The target is a DNA-binding response regulator from an unclassified Synechococcus.

Target sequence: MELRLESRALNEAVEATAQFFKTQRVVACCGDGLTLACLCLAEPIRRAVVGAATTEDEGFELVLRHKPSLLISTSDLETGYGMNLLRRVKAELPTCQLLIVLVRETQAVVQEAMQAYADAVIFKSSLGTGKGDFVQALQTLSEGGVYLPEEIR

Starting minibinder sequence: DADKIFKKLIKVLKKLGISFEIQQAILNLFKEYLEKGGDKDELIMLVNFLDNFTESYLKFKKKEEEEKQ

The predicted pose of the binder on its target:
Amino acid sequence: MELRLESRALNEAVEATAQFFKTQRVVACCGDGLTLACLCLAEPIRRAVVGAATTEDEGFELVLRHKPSLLISTSDLETGYGMNLLRRVKAELPTCQLLIVLVRETQAVVQEAMQAYADAVIFKSSLGTGKGDFVQALQTLSEGGVYLPEEIR
Amino acid sequence: DADKIFKKLIKVLKKLGISFEIQQAILNLFKEYLEKGGDKDELIMLVNFLDNFTESYLKFKKKEEEEKQ
Repeated sequence: MELRLESRALNEAVEATAQFFKTQRVVACCGDGLTLACLCLAEPIRRAVVGAATTEDEGFELVLRHKPSLLISTSDLETGYGMNLLRRVKAELPTCQLLIVLVRETQAVVQEAMQAYADAVIFKSSLGTGKGDFVQALQTLSEGGVYLPEEIR
Repeated sequence: DADKIFKKLIKVLKKLGISFEIQQAILNLFKEYLEKGGDKDELIMLVNFLDNFTESYLKFKKKEEEEKQ
């Protein structure tokens, strides 16, 4: 358990993540049910989730219904496309922060995510590495910043 | 090794404090993924994600409780 979170900044990110989710309402949209289930079960995200979907249209309907403060979406969805979902949400609920998890992990797709107004971009493969990319992305969102994958910066 | 993946998943699910029924549902989702020829590396990644996030949160909660004492 040691640690993926070895710096003072990473410790602050852990604390910020826990505090951040006390005030968030999250819609989660992932192309596969297994990843979606894991994301929705992760503490402290679980406490903030108000809707979950595997498709673009269902995800958008949940956003209109729940007016979340944060959308977490993967780029690949069961039907539709995560970048389209981000664009639609930005147009209809511009205060909703947008975190996208990229399944295809190229610079071209990162640029596409930024053009779709993503506030945070992470690689799916980074979720299990212990480097804290997801936690740091959430801290950056809590501060109103933009997060990019470490590999790109 | 699938056996090691599921042993770790079971430990993580117990730490989450969710009902036995939900734990079984998640275990079944992992089993079905493998039965359909799913990638074991993806399962390892997801279990590590759950474990890391859960451990970070529990560590924060423990620290928060200690500061109240």

All structures and outcomes here are computed predictions, and none has been measured in a lab.

Provided Y57M is the only mutation, the binder's grip on the target is predicted to stay about the same. In helix 3 of the binder, Y57 lies against target A18, E43 and P44. Methionine keeps P44 and trades the others for V14 and T17, while binder E64 gains a hydrogen bond to target Q19. The exchange appears to be even, and the starting design remains the template, the best design so far on which each variant is built.

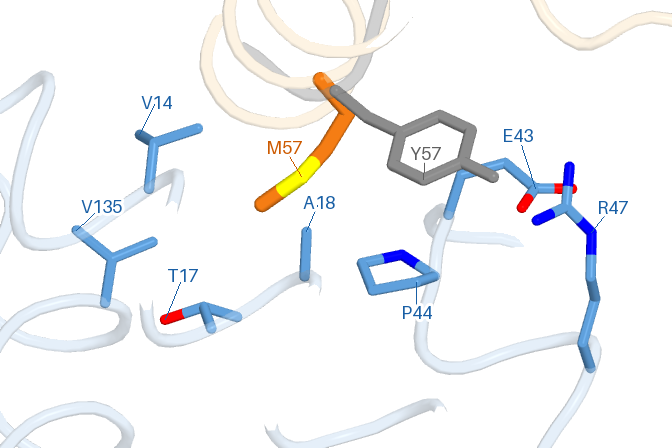
Y57M near target V14, T17, A18, E43 and P44, with the old side chain gray, the new one orange and target residues blue. Dashes in these pictures mark polar contacts in a single prediction; the text goes by what most predictions agree on, which may be fewer bonds.

In this binder, L46E with E64D is predicted to reduce binding greatly. Both sit in helix 3, where L46 rests against target L34, T35 and C38, and E64 forms a salt bridge with target K22. The variant cannot be placed reliably on the target, so its contacts are unknown. Burying a charge in a largely nonpolar patch at position 46 is a plausible cause, though the shorter acid at 64 may contribute. Neither mutation is kept.

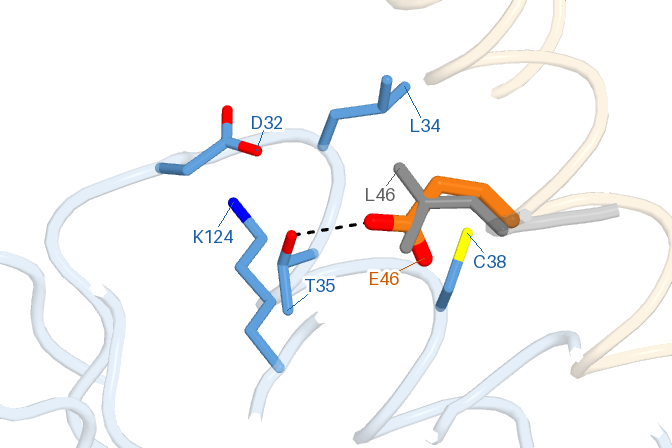
L46E with target D32, L34, T35, C38 and K124.

Versus the template, the L16I and L29K variant is predicted to be about as good a binder. L16, in helix 1, makes a backbone hydrogen bond to target R46, whereas isoleucine only grazes L41 and R46. Position 29, in helix 2, just brushes target L34 and A37 as either leucine or lysine. Both positions seem peripheral enough to tolerate change, and the template stays as it is.

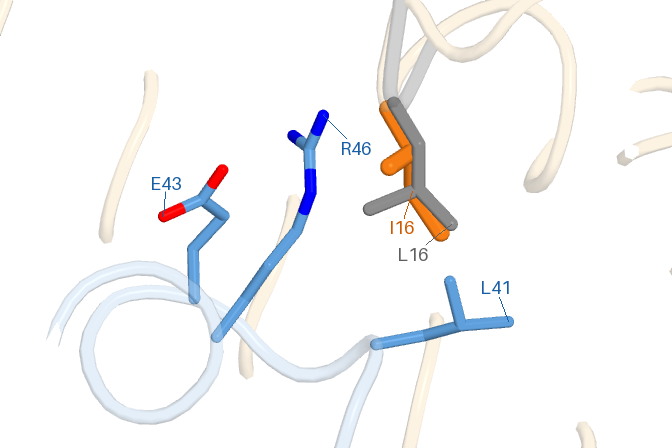
L16I with target L41, E43 and R46.

There is reason to expect that L16D makes binding neither stronger nor weaker. In place of the backbone hydrogen bond, the aspartate forms a salt bridge with target R46, but it also sits near the negative charge of target E43. Attraction and repulsion may roughly cancel. The template keeps L16.

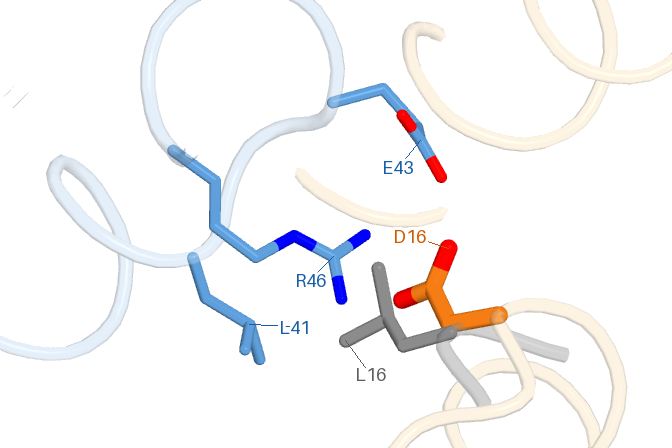
L16D with target L41, E43 and R46.

Provided L46I is present, the binder's hold on the target is expected to loosen. Isoleucine still meets target L34 and C38 but loses leucine's contact with T35. The two side chains are equal in size and similarly hydrophobic, so shape probably matters here: branching next to the backbone seems to fill this site less well. L46 stays.

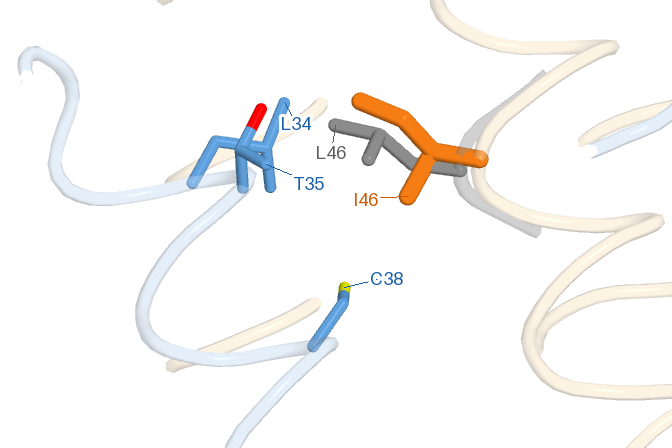
L46I with target L34, T35 and C38.

In this binder, I18E reduces predicted binding. I18 sits in the loop after helix 1 and leans on target L41. Glutamate still touches L41 and adds a salt bridge to target R46, and binder L16 gains a contact with target E43. The additions do not rescue the variant, perhaps because a charged group covers L41 less well than a hydrocarbon does. The mutation is dropped.

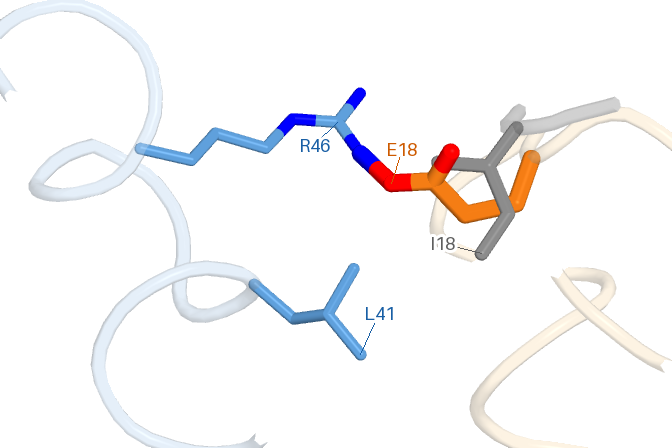
I18E with target L41 and R46.

Versus the template, the F60D variant is modelled as the weaker binder. F60, late in helix 3, covers V14, E15 and A18 on a target helix. Aspartate gives up that coverage and brings a like charge close to E15, while binder F53 loses touch with target E43 and L138. Lost packing and repulsion could both contribute, and the template is unchanged.

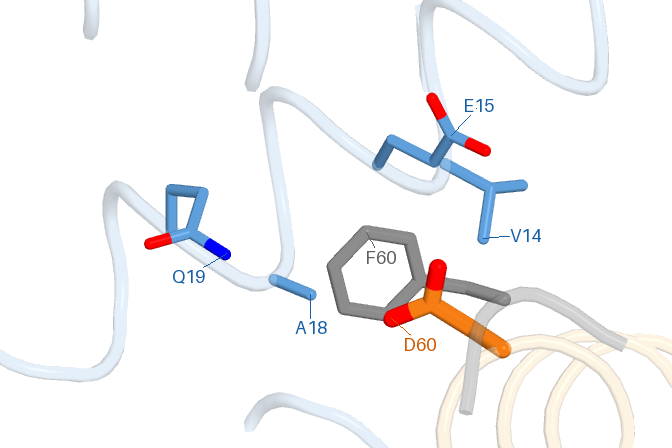
F60D with target V14, E15, A18 and Q19.

There is reason to expect that F49H makes binding much weaker. From the middle of helix 3, F49 reaches into a hydrophobic pocket formed by target L39, A42, L127 and F134. With histidine, no dependable bound arrangement emerges. A smaller, polar ring is probably a poor match for a pocket whose side chains offer no hydrogen-bond partner. F49 is retained.

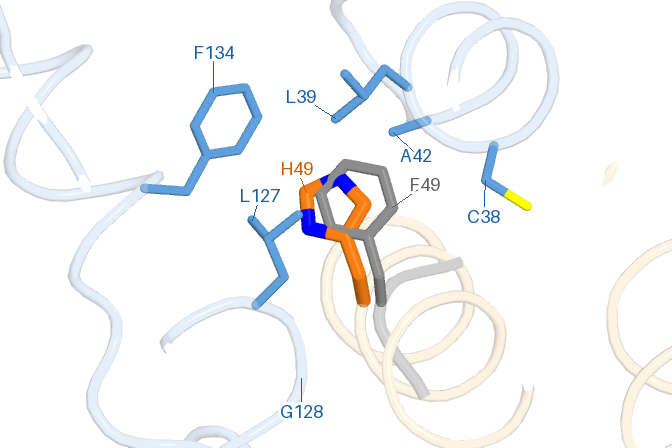
F49H with target L39, A42, L127 and F134.

Provided F60L is present, the binder's hold on the target is predicted to tighten. Leucine keeps target E15 and exchanges V14 and A18 for E43. Contacts shift along helix 3: binder F53 gains target V14, S56 gains a hydrogen bond to target N11, and Y57 reaches target R46. Meanwhile binder L50, F53 and Y57 lose target A42, L138 and A18, respectively. A smaller side chain that, unlike aspartate, stays nonpolar may let the helix settle more favorably. This variant becomes the template.

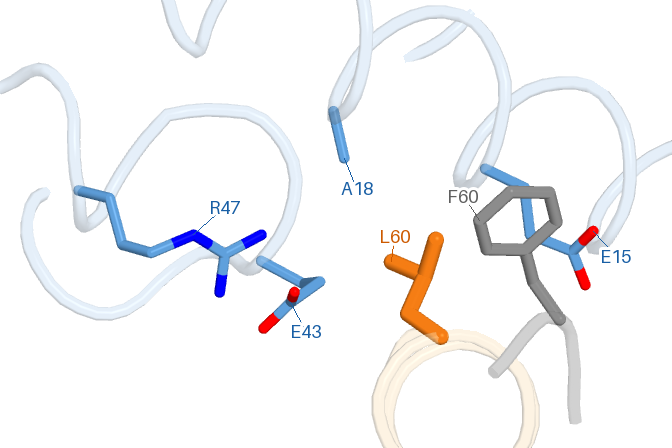
F60L, with the old binder laid onto the new pose, near target E15, A18, E43 and R47.

In this binder, D3E with F53E boosts predicted binding. Position 3, in helix 1, has no lasting contact with the target before or after. F53, in helix 3, touches target V14, A42, E43, P44 and V135, of which glutamate keeps only P44. Binder L16 gains target L41 and E43, and L60 gains target V14, while binder S56, Y57 and K59 lose target N11, R46 and E15, respectively. These contacts do not readily explain the gain, and neither mutation can be credited alone. Both join F60L in the template.

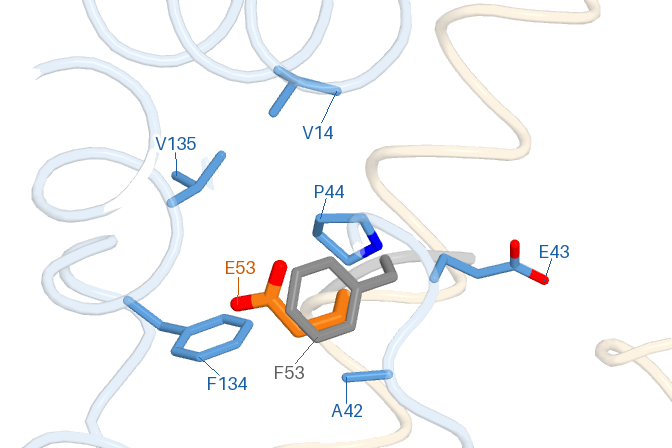
F53E with target V14, A42, E43, P44 and V135.

Versus the new template, the N48D and S56K variant is expected to be the weaker binder. Both mutations lie in helix 3. Position 48 touches target G128 either way, and lysine at 56 adds target L10 to serine's contact with V14. Binder E53 moves from target P44 to F134, Y57 gains target V14 and a hydrogen bond to T17, and binder L16 loses target E43. The reshuffling points to no clear cause, and both mutations are dropped.

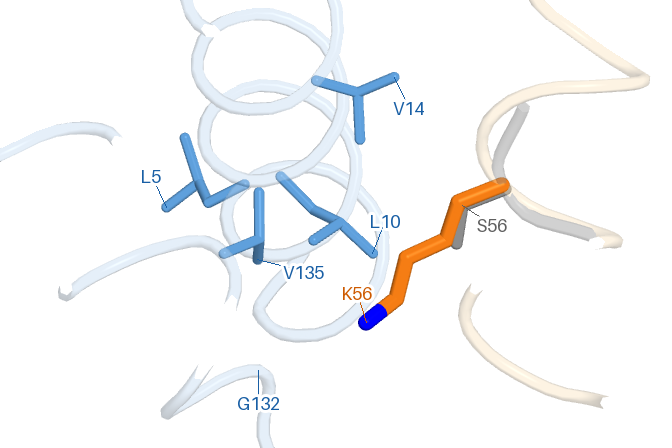
S56K with target L5, L10, V14 and V135.

There is reason to expect that I18V with Y57M makes binding far weaker. In the binder's loop, valine only skims target L41 and R46, where isoleucine sat firmly against L41. In helix 3, methionine adds target A18 and P44 to tyrosine's contact with E43. Poorer coverage of L41 may matter, but this variant alone cannot divide the loss between the mutations. Neither is carried forward.

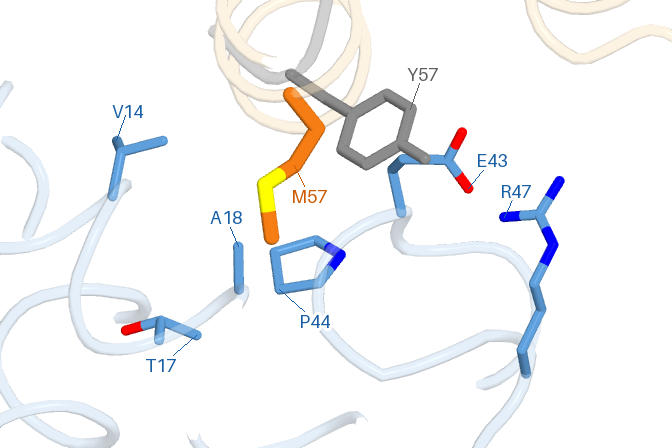
Y57M, from the variant with I18V, near target A18, E43 and P44.

Provided K11E is the only change, the binder's hold on the target is expected to remain much the same. Neither lysine nor glutamate at this helix 1 position makes a persistent contact with the target, which probably explains why reversing the charge matters so little. The template keeps K11.

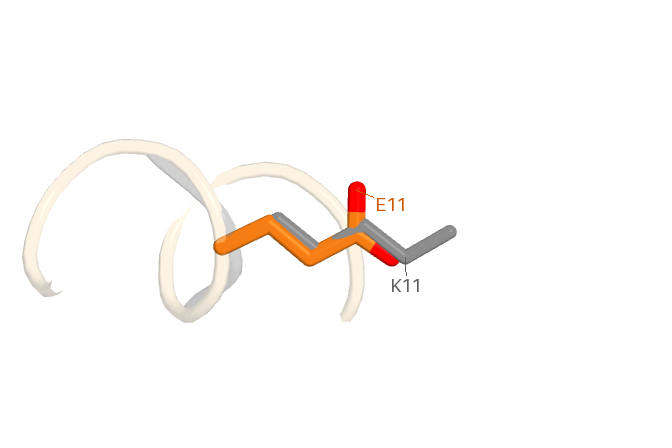
K11E, with no target residue close enough to be drawn.

In this binder, E42Y with Y57M is predicted to reduce binding sharply. E42, early in helix 3, forms a salt bridge with target K124, though it also lies near the like charge of D32. Tyrosine instead lies along K124 and hydrogen bonds to it and to target T35. Binder M45 loses K124, binder L46 loses T35, and M57 adds target A18 to the contact with E43. The hydrogen bonds may not repay the lost salt bridge and packing, although Y57M could share the blame. The template is unchanged.

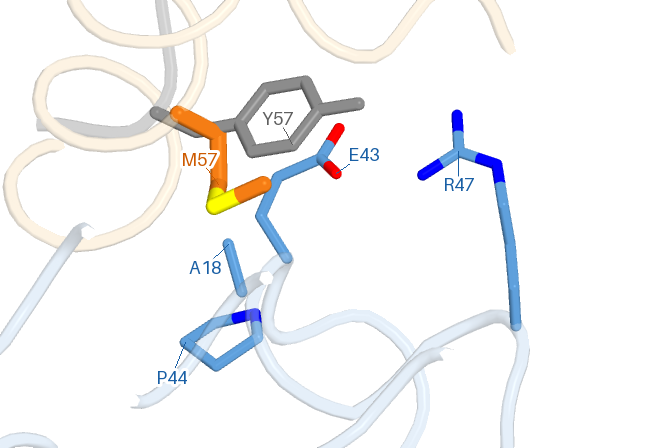
Y57M, from the variant with E42Y, near target A18, E43, P44 and R47.

Versus the template, the variant with I18V alone is predicted to be the weaker binder. One carbon smaller than isoleucine, valine again makes only glancing contact with target L41 and R46. Together with I18E, this suggests that the loop needs a side chain both nonpolar and long enough to cover L41. The loss is smaller than when Y57M accompanies it, and I18 stays.

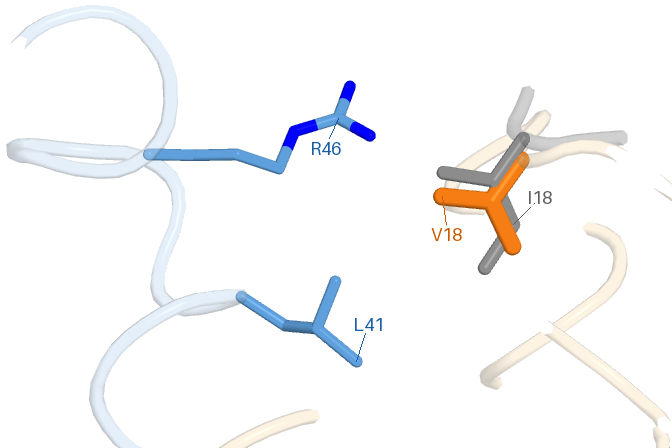
I18V with target L41 and R46.

There is reason to expect that Y57M alone makes the current template bind more weakly. Methionine touches target V14, A18 and P44 as well as tyrosine's partner E43, and binder E53 gains target F134, so the contacts do not account for the loss. The same mutation is neutral in the starting design, which shows that its effect depends on the surrounding sequence. Its pairings with I18V and E42Y fare worse still, suggesting that each of those adds a cost. Y57 stays.

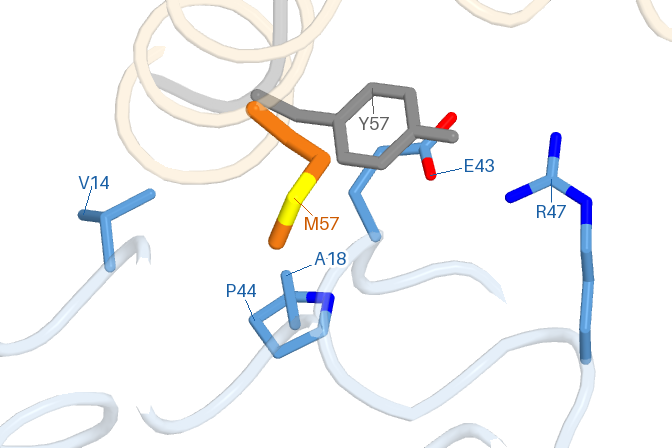
Y57M with target V14, A18, E43, P44 and R47.

Provided I26M is present, the binder's hold on the target is predicted to loosen greatly. I26, in helix 2, presses against target L41. Methionine keeps that contact and adds target A37, and binder L43 gains target L34, but binder L16 loses L41. The longer, more flexible side chain may disturb the cluster around L41, though the contact changes look modest for so large a loss. The mutation is not kept.

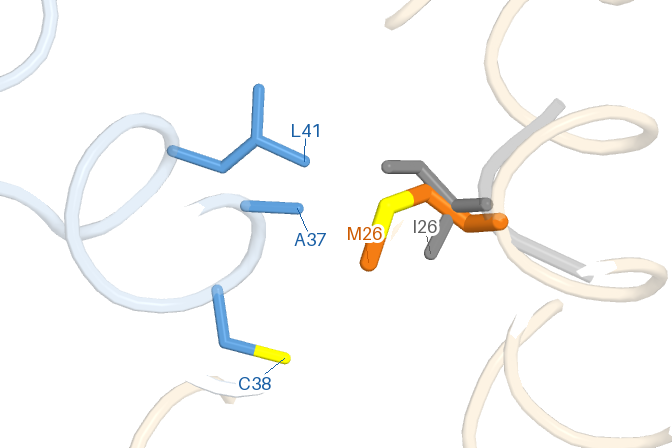
I26M with target A37, C38 and L41.

The best design carries D3E, F53E and F60L. It is predicted to bind far better than the starting design, and its interface is modelled with confidence.

Final sequence: DAEKIFKKLIKVLKKLGISFEIQQAILNLFKEYLEKGGDKDELIMLVNFLDNETESYLKLKKKEEEEKQ

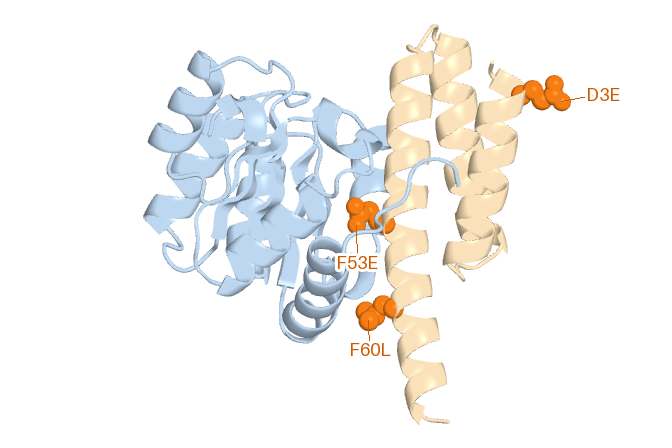
The final complex, with the target pale blue, the binder pale orange and the side chains of D3E, F53E and F60L as orange spheres.

Against this target, the predictions favor a closely fitted hydrophobic core. Binder F49 fills the pocket of target L39, A42, L127 and F134, and binder L46 covers target L34, T35 and C38. Binder I18 and I26 gather around target L41 with L16 and L50, while binder F30 and Y33 cover target L34. Polar or charged replacements in this core are best avoided, and even conservative ones such as L46I, I18V and I26M lower predicted binding.

Around the core, the predictions favor leucine at binder position 60 over phenylalanine, and disfavor aspartate there, next to target E15. They also favor keeping binder E42 paired with target K124, keeping tyrosine at 57 in the final sequence, and avoiding N48D with S56K. Position 53 needs no aromatic ring, as glutamate does well there, at least alongside D3E. Binder positions 11, 16 and 29 tolerate the changes tried. Added contacts alone are a poor guide, since several variants gain them and are still predicted to bind more weakly.